The target is EKC/KEOPS complex subunit cgi121 from Schizosaccharomyces pombe.

Target sequence: MILPLFPETQVHVFVYENVSNCAAIHEQLISQNPIYDYAFLDAATILYKKQVYSAIIRALEDRRDEQMKTKTIHSEVILSLSPKTEISSAFRQFSMTKKSKNIVVVKIDSKLTEEEEFERLDKLVEGNRVEFSDEELQKLIDFKVLKKNYKLDPSTLENPLASILSSIALRGYS

Starting nanobody, numbered sequentially rather than by an antibody scheme: DVQLVESGGGLVQAGGSLRLSCAASGFTFSSYAMYWGRQAPGKGREWVSGIAWRGGSTAYASSVKGRFTISRDNAKNTLYLQMNNLKPEDTALYYCAAGLFPYSTDEADYDYWGQGTQVTVSS

Backbone model:
Amino acid sequence: MILPLFPETQVHVFVYENVSNCAAIHEQLISQNPIYDYAFLDAATILYKKQVYSAIIRALEDRRDEQMKTKTIHSEVILSLSPKTEISSAFRQFSMTKKSKNIVVVKIDSKLTEEEEFERLDKLVEGNRVEFSDEELQKLIDFKVLKKNYKLDPSTLENPLASILSSIALRGYS
Amino acid sequence: DVQLVESGGGLVQAGGSLRLSCAASGFTFSSYAMYWGRQAPGKGREWVSGIAWRGGSTAYASSVKGRFTISRDNAKNTLYLQMNNLKPEDTALYYCAAGLFPYSTDEADYDYWGQGTQVTVSS
């Protein structure tokens, strides 16, 4: 996918359910294996496509403006999901862990088509690919985690999207 | 209540310039991406330009790129469109819009709309 604001940057997003090897993937990420150069998110924290794309856009803006806080664009996406500026909290709250069951995987600066990138990723992830859609994300979300991560209250229960996107937009500027 | 109020339209000769403003109130301006659209007589709405939250990321329709410049002043809650080298085909009602999603050409993603300001470019 090409984002209009970043026409030279190709982005792919994949969703996997019932992933059996998150612990093995986690070890590869700690080892900084370049084959695993993706953002691996816990799907329990992701409710909307726009939530993910807003974090990607913010990370790309911060890279262009030389304001990144983390070492890679993929780690910057993880930070950008958070309403807070603390890097360790963002990773604790949004990153895939050894115990994760369902994941969202982001590739930025891909030189491959979506299908070519999927063929590479599918060799790394032992799970079932599902569509990156609000319908599928809604099946995988943990609403207790979502409410805690974004401090959602009863006034936002009807439409949490506005609160979530505002949190991503305002981090470090409010 | 949310309001978006455009101003700065008018009659101008081809080759001329205008600067449009959009004054925003009733929402947290800095958390919204902002857009300009236009509607020419007898035609559908056309996306013109978009700008992300802090103004560093902008995009333009090909028909206006190089001639129009979108900007925003978050301290004044105001969106701008500088229009240079105007052509008769730029004649339209120009309106601003706001959306929480940081960039979209899909009008279904916009949350708030202004009423518009008329720009008429004479040959």

All structures and binding effects here are computed predictions, not measurements.

Is predicted binding better, worse or the same with serine in place of the binder's Ala52 and histidine in place of Asp111? Ala52, in CDR2, grazes target Leu5 and Glu61, while Asp111, in CDR3, makes no lasting contact.

Prediction: About the same. Ser52 hydrogen-bonds to target Glu61, His111 stays unengaged, and binder Ser31 loses its contact with target Ser166. The starting nanobody remains the parent sequence.

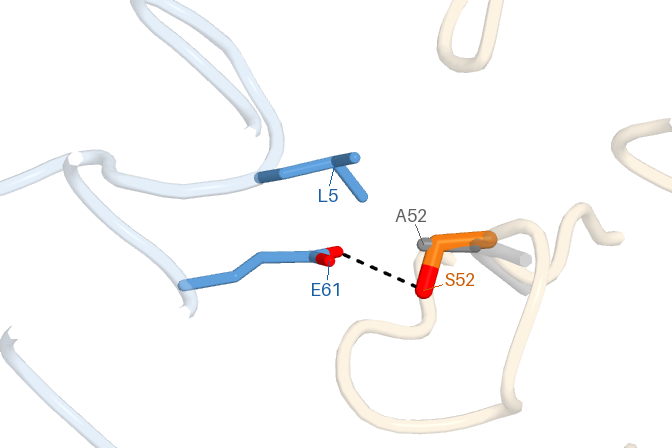
Serine (orange) in place of Ala52 (gray), with target Leu5 and Glu61 (blue). Each close-up shows one of several predicted models, with close polar atoms joined by dashes; the text counts only contacts that most of the models share.

Is serine in place of Ala52, with glutamine in place of Asp111, expected to enhance or reduce affinity? Of the two old residues, only the alanine reaches the target.

Prediction: Neither. The hydrogen bond to target Glu61 forms again, perhaps only repaying the cost of displacing water. Both replacements are dropped.

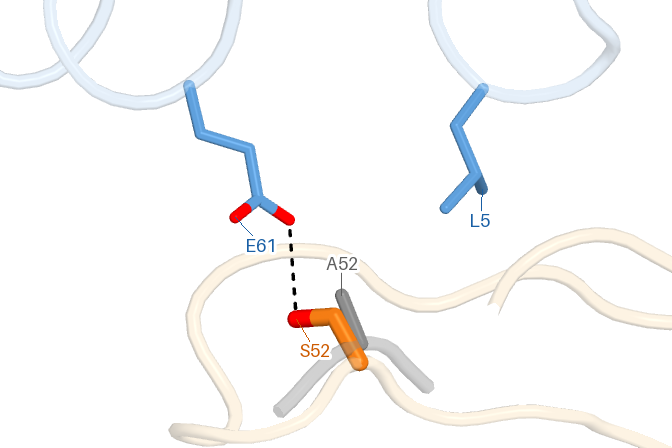
Serine in place of Ala52, beside target Leu5 and Glu61.

Is the binder improved by serine in place of Ala52 and proline in place of Thr105? Ala52 brushes target Leu5 and Glu61, and Thr105, in CDR3, has no regular partner.

Prediction: It appears so, slightly. Ser52 bonds to target Glu61, while Pro105 stays off the interface. Proline may stiffen the loop, though its effect is not isolated. This design becomes the parent sequence.

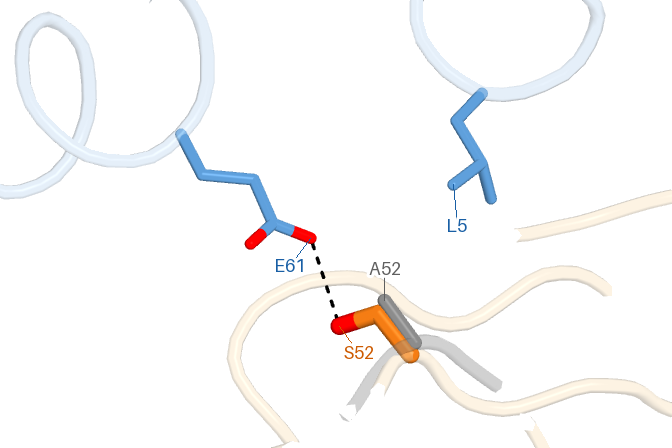
Serine in place of Ala52, shown with target Leu5 and Glu61.

Going by predicted affinity, is it worth synthesizing a design with threonine in place of both Ser30 and Pro105? Ser30, in CDR1, skims target Leu170, and Pro105 has no stable contact.

Prediction: No, it is expected to bind slightly worse. Thr30 grazes target Ala169 and Leu170, and Thr105 meets target Pro4. However, binder Thr28 and Ser31 let go of Leu170, and binder Tyr103 leaves Pro4, losses that may outweigh the gains.

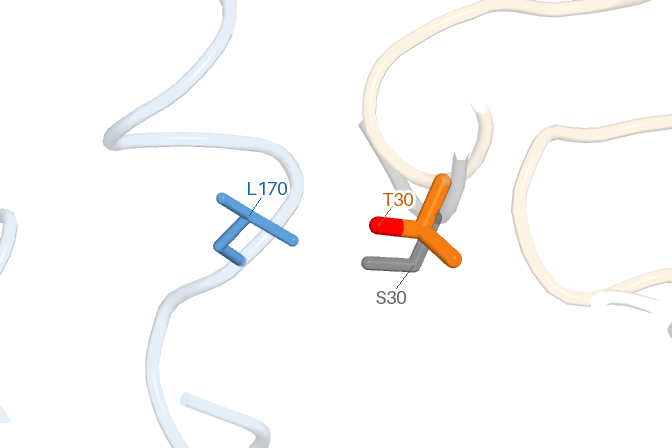
Threonine in place of Ser30, with target Leu170.

Is the nanobody predicted to bind better with phenylalanine in place of Pro102 and arginine in place of Tyr103? In CDR3, Pro102 rests against target Ser54 and Ile57, and Tyr103 against target Pro4 and Leu5.

Prediction: No, far worse. The binder cannot be placed reliably, so its new contacts are unknown. Losing proline's rigidity while bringing a charge to a nonpolar patch plausibly spoils the loop's fit.

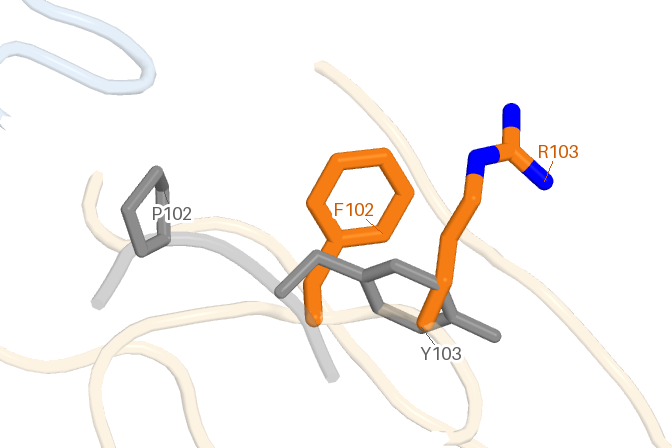
Phenylalanine and arginine in place of Pro102 and Tyr103, with the old binder overlaid on the new pose and no target residue near enough to draw.

Is modelled binding better, worse or the same with tryptophan in place of Phe101 and threonine in place of Pro105? Phe101, in CDR3, lies against target Lys50 and Tyr53, while Pro105 is unengaged.

Prediction: Worse. The modelled complex is too uncertain to read. The larger tryptophan may overfill the phenylalanine's site, though the threonine could share the blame.

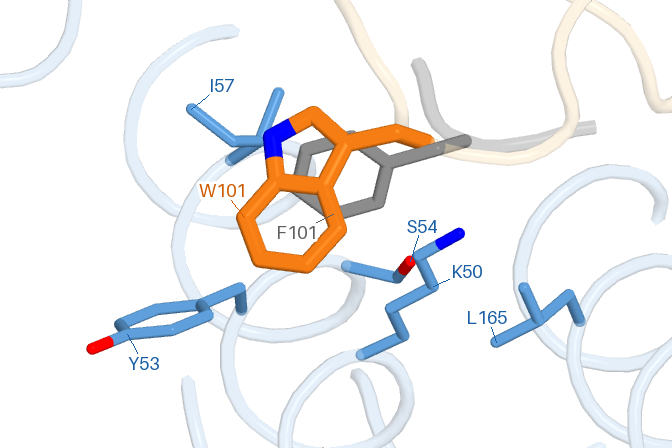
Tryptophan in place of Phe101, with target Lys50, Tyr53, Ser54, Ile57 and Leu165.

Is aspartate in place of Ser30, with threonine in place of Pro105, expected to enhance or reduce affinity? Ser30 lightly touches target Leu170, and Pro105 has no partner.

Prediction: Expected to enhance it. Asp30 still only grazes target Leu170, and binder Thr28 loses its hold there, so the contacts do not explain the gain. The earlier Thr30 design differs only at position 30, where aspartate is therefore favored over threonine. The parent sequence now carries Asp30, Ser52 and the original Thr105.

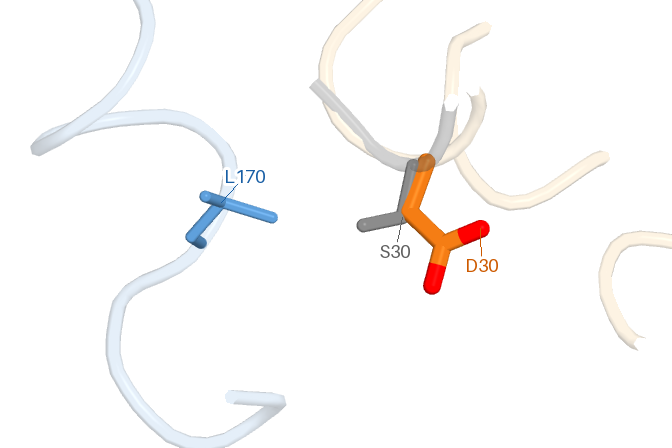
Aspartate in place of Ser30, with target Leu170.

Is the binder improved by arginine in place of Gly56 and phenylalanine in place of Tyr103? Gly56, in CDR2, hydrogen-bonds through its backbone to target Arg64, and Tyr103 covers target Pro4 and Leu5.

Prediction: It appears so. Arg56 keeps the backbone bond and forms salt bridges with target Asp62 and Asp65. It also lies along target Glu61, hydrogen-bonding to that residue's backbone and to target Gln67. Phe103 keeps the tyrosine's contacts. A long, positive side chain probably suits this acidic patch despite target Arg64 nearby, although the two replacements are not separated. Both carry forward.

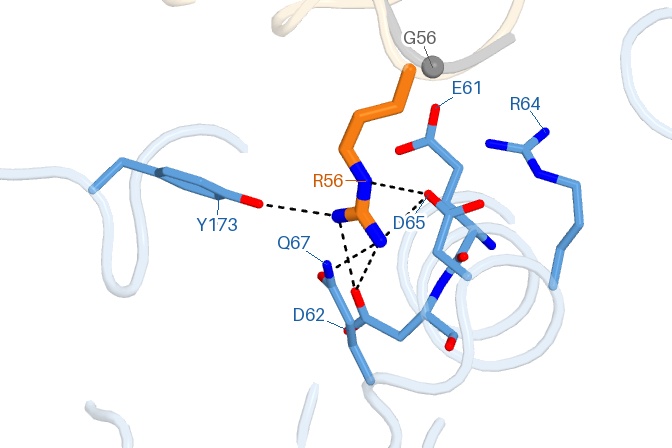
Arginine in place of Gly56, with target Glu61, Asp62, Arg64, Asp65 and Gln67.

Judging by computed affinity, is it worth making a design with serine in place of Asp30 and glycine in place of Arg56? Asp30 skims target Leu170, while Arg56 pairs with target Asp62 and Asp65.

Prediction: No, it is expected to bind far worse. Ser30 touches as lightly as the aspartate did, but Gly56 retains only the backbone bond to target Arg64. Losing the arginine's network is the likeliest cause, though position 30 may contribute.

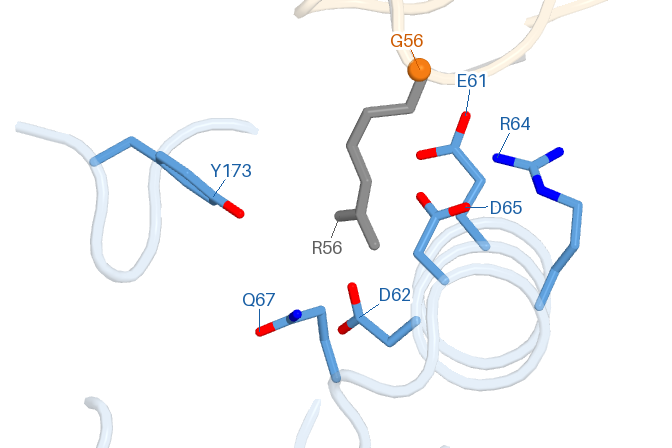
Glycine in place of Arg56, with target Glu61, Asp62, Arg64, Asp65 and Gln67.

Is the nanobody expected to bind better with tryptophan in place of Asp30, leucine in place of Arg54, and tyrosine in place of both Arg56 and Phe103? In that order, the old residues meet the target at Leu170 (lightly), Tyr173, the acidic patch, and Pro4 with Leu5.

Prediction: No, far worse. No dependable binding arrangement emerges. Removing both CDR2 arginines may undo the charge match, but four simultaneous replacements leave the cause open.

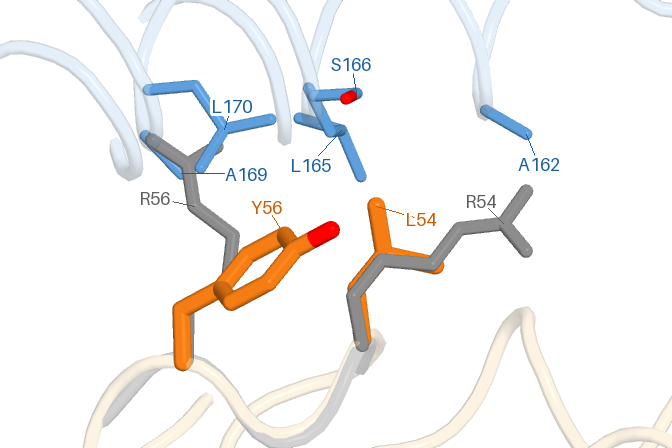
Tyrosine and leucine in place of Arg56 and Arg54, with the old binder overlaid on the new pose beside target Ala162, Leu165, Ser166, Ala169 and Leu170.

Is predicted binding better, worse or the same with serine in place of Asp30, glycine in place of Arg56 and leucine in place of Phe103? Asp30 grazes target Leu170, Arg56 spans the acidic patch, and Phe103 covers target Pro4 and Leu5.

Prediction: Worse. The salt bridges from position 56 vanish, probably at a cost, and Leu103 reaches only target Leu5. Yet the drop is smaller than with Ser30 and Gly56 alone, suggesting that position 103 need not be aromatic.

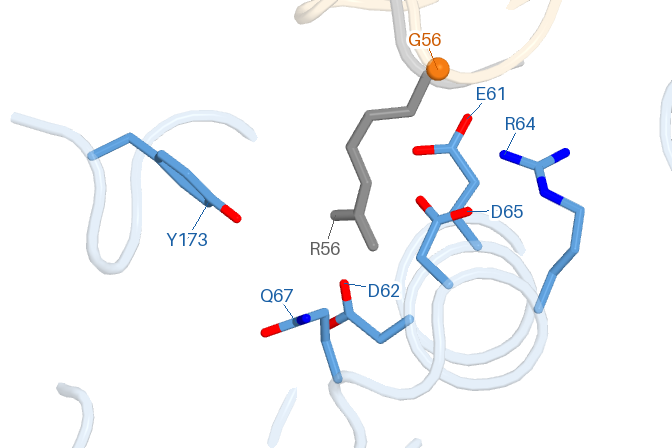
Glycine in place of Arg56, beside target Glu61, Asp62, Arg64 and Asp65.

Is affinity expected to rise or fall with valine in place of Arg54, lysine in place of Arg56, tyrosine in place of Leu100 and aspartate in place of Phe101? The arginines contact target Tyr173 and the acidic patch. In CDR3, Leu100 sits against target Ala162 and Leu165, and Phe101 against target Lys50 and Tyr53.

Prediction: It is expected to fall sharply. The binder's position is too doubtful to assign contacts. Exchanging a packed aromatic ring for a small, charged aspartate is one plausible cause among several.

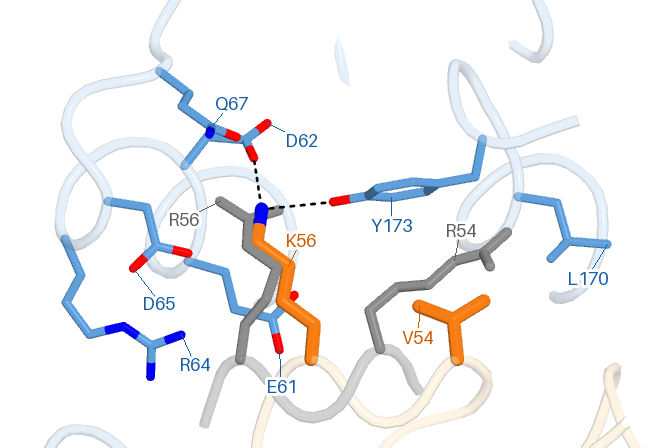
Lysine and valine in place of Arg56 and Arg54, with target Glu61, Asp62, Asp65 and Tyr173.

Is the binder improved by lysine in place of Asp30, alanine in place of Ser31, threonine in place of Ser52 and leucine in place of Ala59? In CDR1, Asp30 skims target Leu170, and Ser31 rests on target Ser166 and Leu170. In CDR2, Ser52 bonds to target Glu61, and Ala59 brushes target Pro4 and Leu5.

Prediction: It appears so, by a wide margin. Lys30, Ala31 and the unchanged Thr28 all press against target Leu170. Thr52 keeps the bond to target Glu61 and adds packing, while Leu59 remains peripheral. Binder Arg54 trades target Tyr173 for a salt bridge with Glu61. Snugger nonpolar contact may explain the gain, but no single replacement can claim it. All four enter the parent sequence.

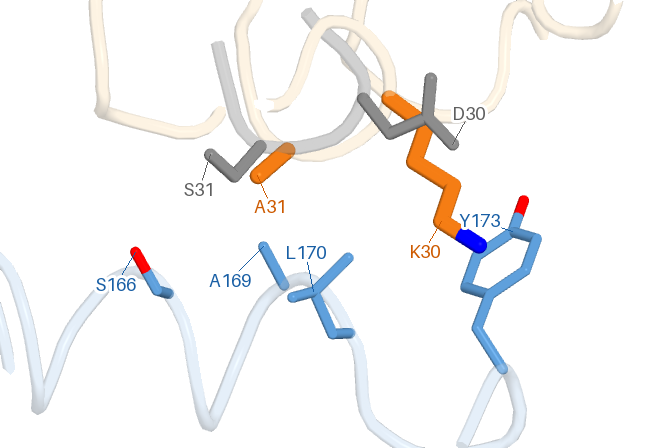
Alanine and lysine in place of Ser31 and Asp30, with target Ser166, Ala169, Leu170 and Tyr173.

Going by predicted affinity, is it worth synthesizing a design with serine in place of Lys30 and glutamate in place of Asp111? Lys30 leans on target Leu170, while Asp111 has no lasting contact.

Prediction: Yes, likely worth it. Ser30 only grazes target Leu170, and Glu111 finds no partner. Binder Arg54 gives up salt bridges to target Glu61 and Asp62 for contacts with target Tyr173 and the Ala169 backbone, and binder Arg56 regains its bond to the Glu61 backbone. These mixed shifts offer no clear explanation. Both replacements carry forward.

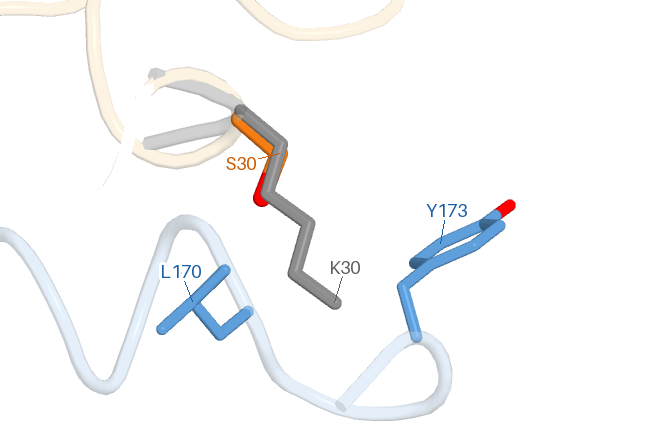
Serine in place of Lys30, with target Leu170 and Tyr173.

Is the nanobody predicted to bind better with isoleucine in place of Leu100 and threonine in place of Ser104? Leu100 contacts target Ala162 and Leu165, while Ser104, also in CDR3, is unengaged.

Prediction: No, about the same. Ile100 covers the same target residues and Thr104 adds no contact, as might be expected of conservative replacements. Neither is kept.

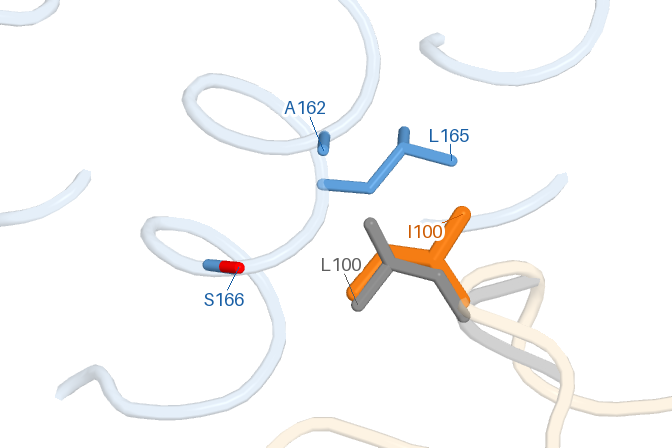
Isoleucine in place of Leu100, with target Ala162, Leu165 and Ser166.

Is modelled binding better, worse or the same with alanine in place of Gly99, serine in place of Ala108 and aspartate in place of Glu111? None of these CDR3 residues consistently touches the target.

Prediction: Worse. The new residues also stay clear, but packing shifts elsewhere: binder Phe101 loses target Ile57 as binder Trp53 gains it, and binder Ser57 loses target Leu5 as binder Thr52 gains it. An indirect effect on loop shape is plausible.

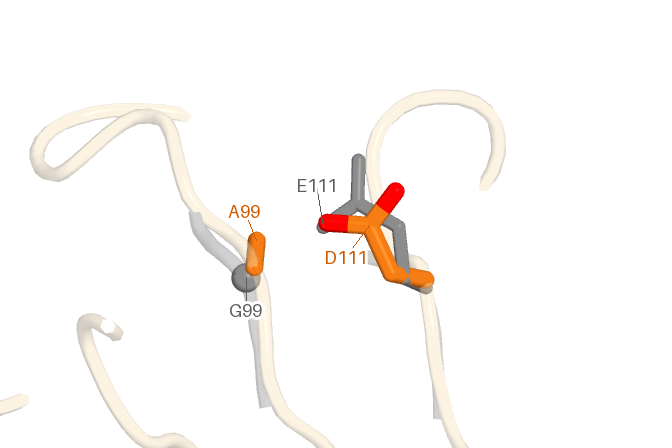
Alanine and aspartate in place of Gly99 and Glu111, with no target residue near enough to draw.

Is isoleucine in place of Leu100, with serine in place of Ala108, expected to enhance or reduce affinity? Leu100 rests on target Ala162 and Leu165, and Ala108 has no partner.

Prediction: Neither. Ile100 shifts to target Leu165 and Ser166, and Ser108 stays unengaged. Serine seems tolerated here, which points toward Ala99 or Asp111 in the previous design's decline. The parent sequence stands.

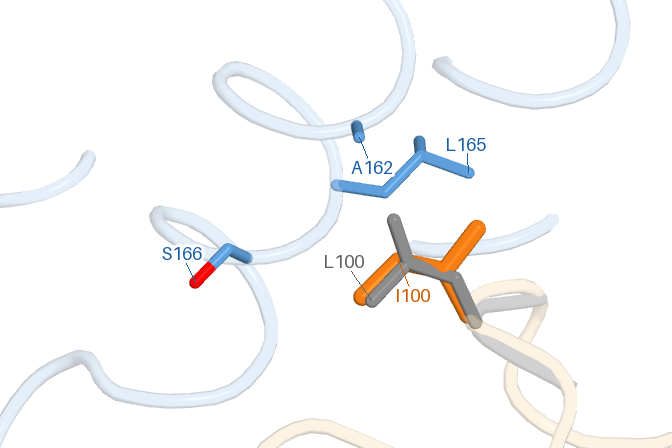
Isoleucine in place of Leu100, beside target Ala162, Leu165 and Ser166.

Is the binder improved by isoleucine in place of Leu100 alone? The leucine's target partners are Ala162 and Leu165.

Prediction: It appears not; modelled binding is about the same. Ile100 keeps both partners, so this nonpolar spot seems to accept either branching pattern. Leucine stays.

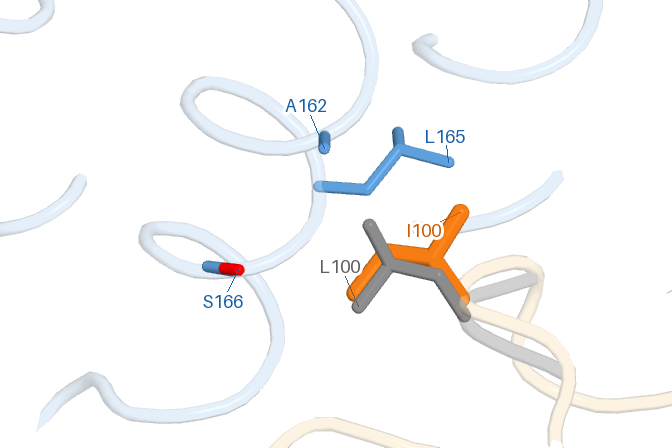
Isoleucine in place of Leu100, shown with target Ala162, Leu165 and Ser166.

Judging by computed affinity, is it worth making a design with asparagine in place of Ser30? The serine just brushes target Leu170.

Prediction: Probably not; modelled binding looks unchanged. Asn30 skims target Leu170 and Tyr173, probably too lightly to matter, and is not kept.

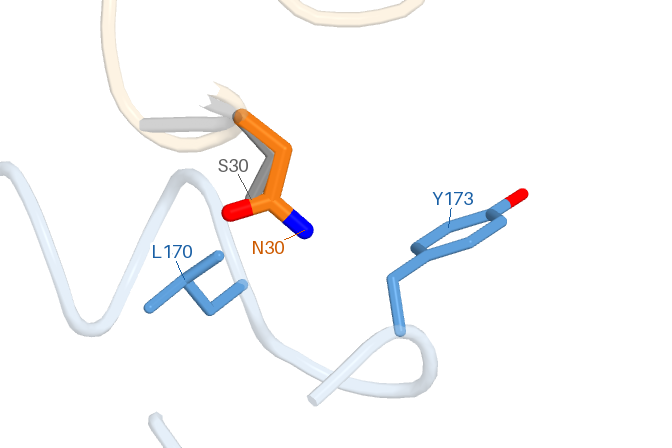
Asparagine in place of Ser30, with target Leu170 and Tyr173.

The best design overall is predicted to bind far better than the starting nanobody, with a confidently modelled interface. It differs from the start in carrying Ala31, Thr52, Arg56, Leu59, Phe103 and Glu111.

Its sequence: DVQLVESGGGLVQAGGSLRLSCAASGFTFSAYAMYWGRQAPGKGREWVSGITWRGRSTLYASSVKGRFTISRDNAKNTLYLQMNNLKPEDTALYYCAAGLFPFSTDEADYEYWGQGTQVTVSS

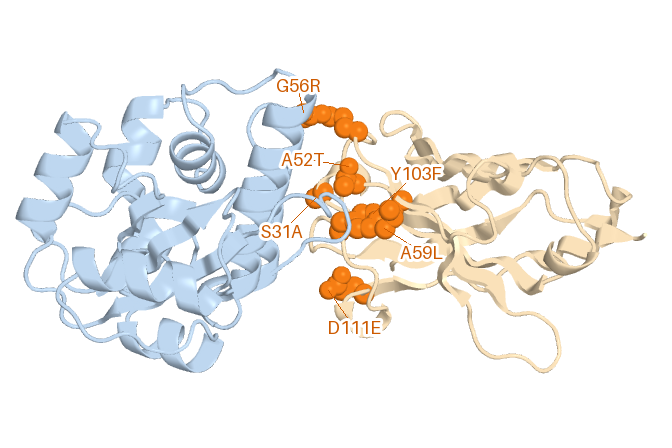
The whole final complex, with the target pale blue, the binder pale orange and the side chains that differ from the start as orange spheres.

The predictions favor a CDR2 that complements the target's charged helix. Arginine at binder position 56 reaches target Asp62, Asp65 and Gln67, while small hydroxyl side chains at 52 and 57 hydrogen-bond to target Glu61. Alongside them, binder Trp53 lies against target Arg58 and Ala169, and binder Arg54 against target Tyr173.

In CDR3, they favor nonpolar side chains of fitting size: leucine or isoleucine at 100 against target Ala162 and Leu165, phenylalanine at 101 against target Lys50, Tyr53 and Ile57, proline at 102 against target Ser54 and Ile57, and a hydrophobic residue at 103 over target Leu5. Binder Asp109 adds a salt bridge to target Lys50. In CDR1, the compact Thr28 and Ala31 cover target Leu170, while position 30 accepts several polar residues.

The designs predicted to bind worse mostly remove Arg56, put extra bulk or charge into positions 101 to 103, or alter the noncontacting Gly99 and Glu111. Each of those replacements comes bundled with others, so they are best treated as likely hazards rather than proven causes.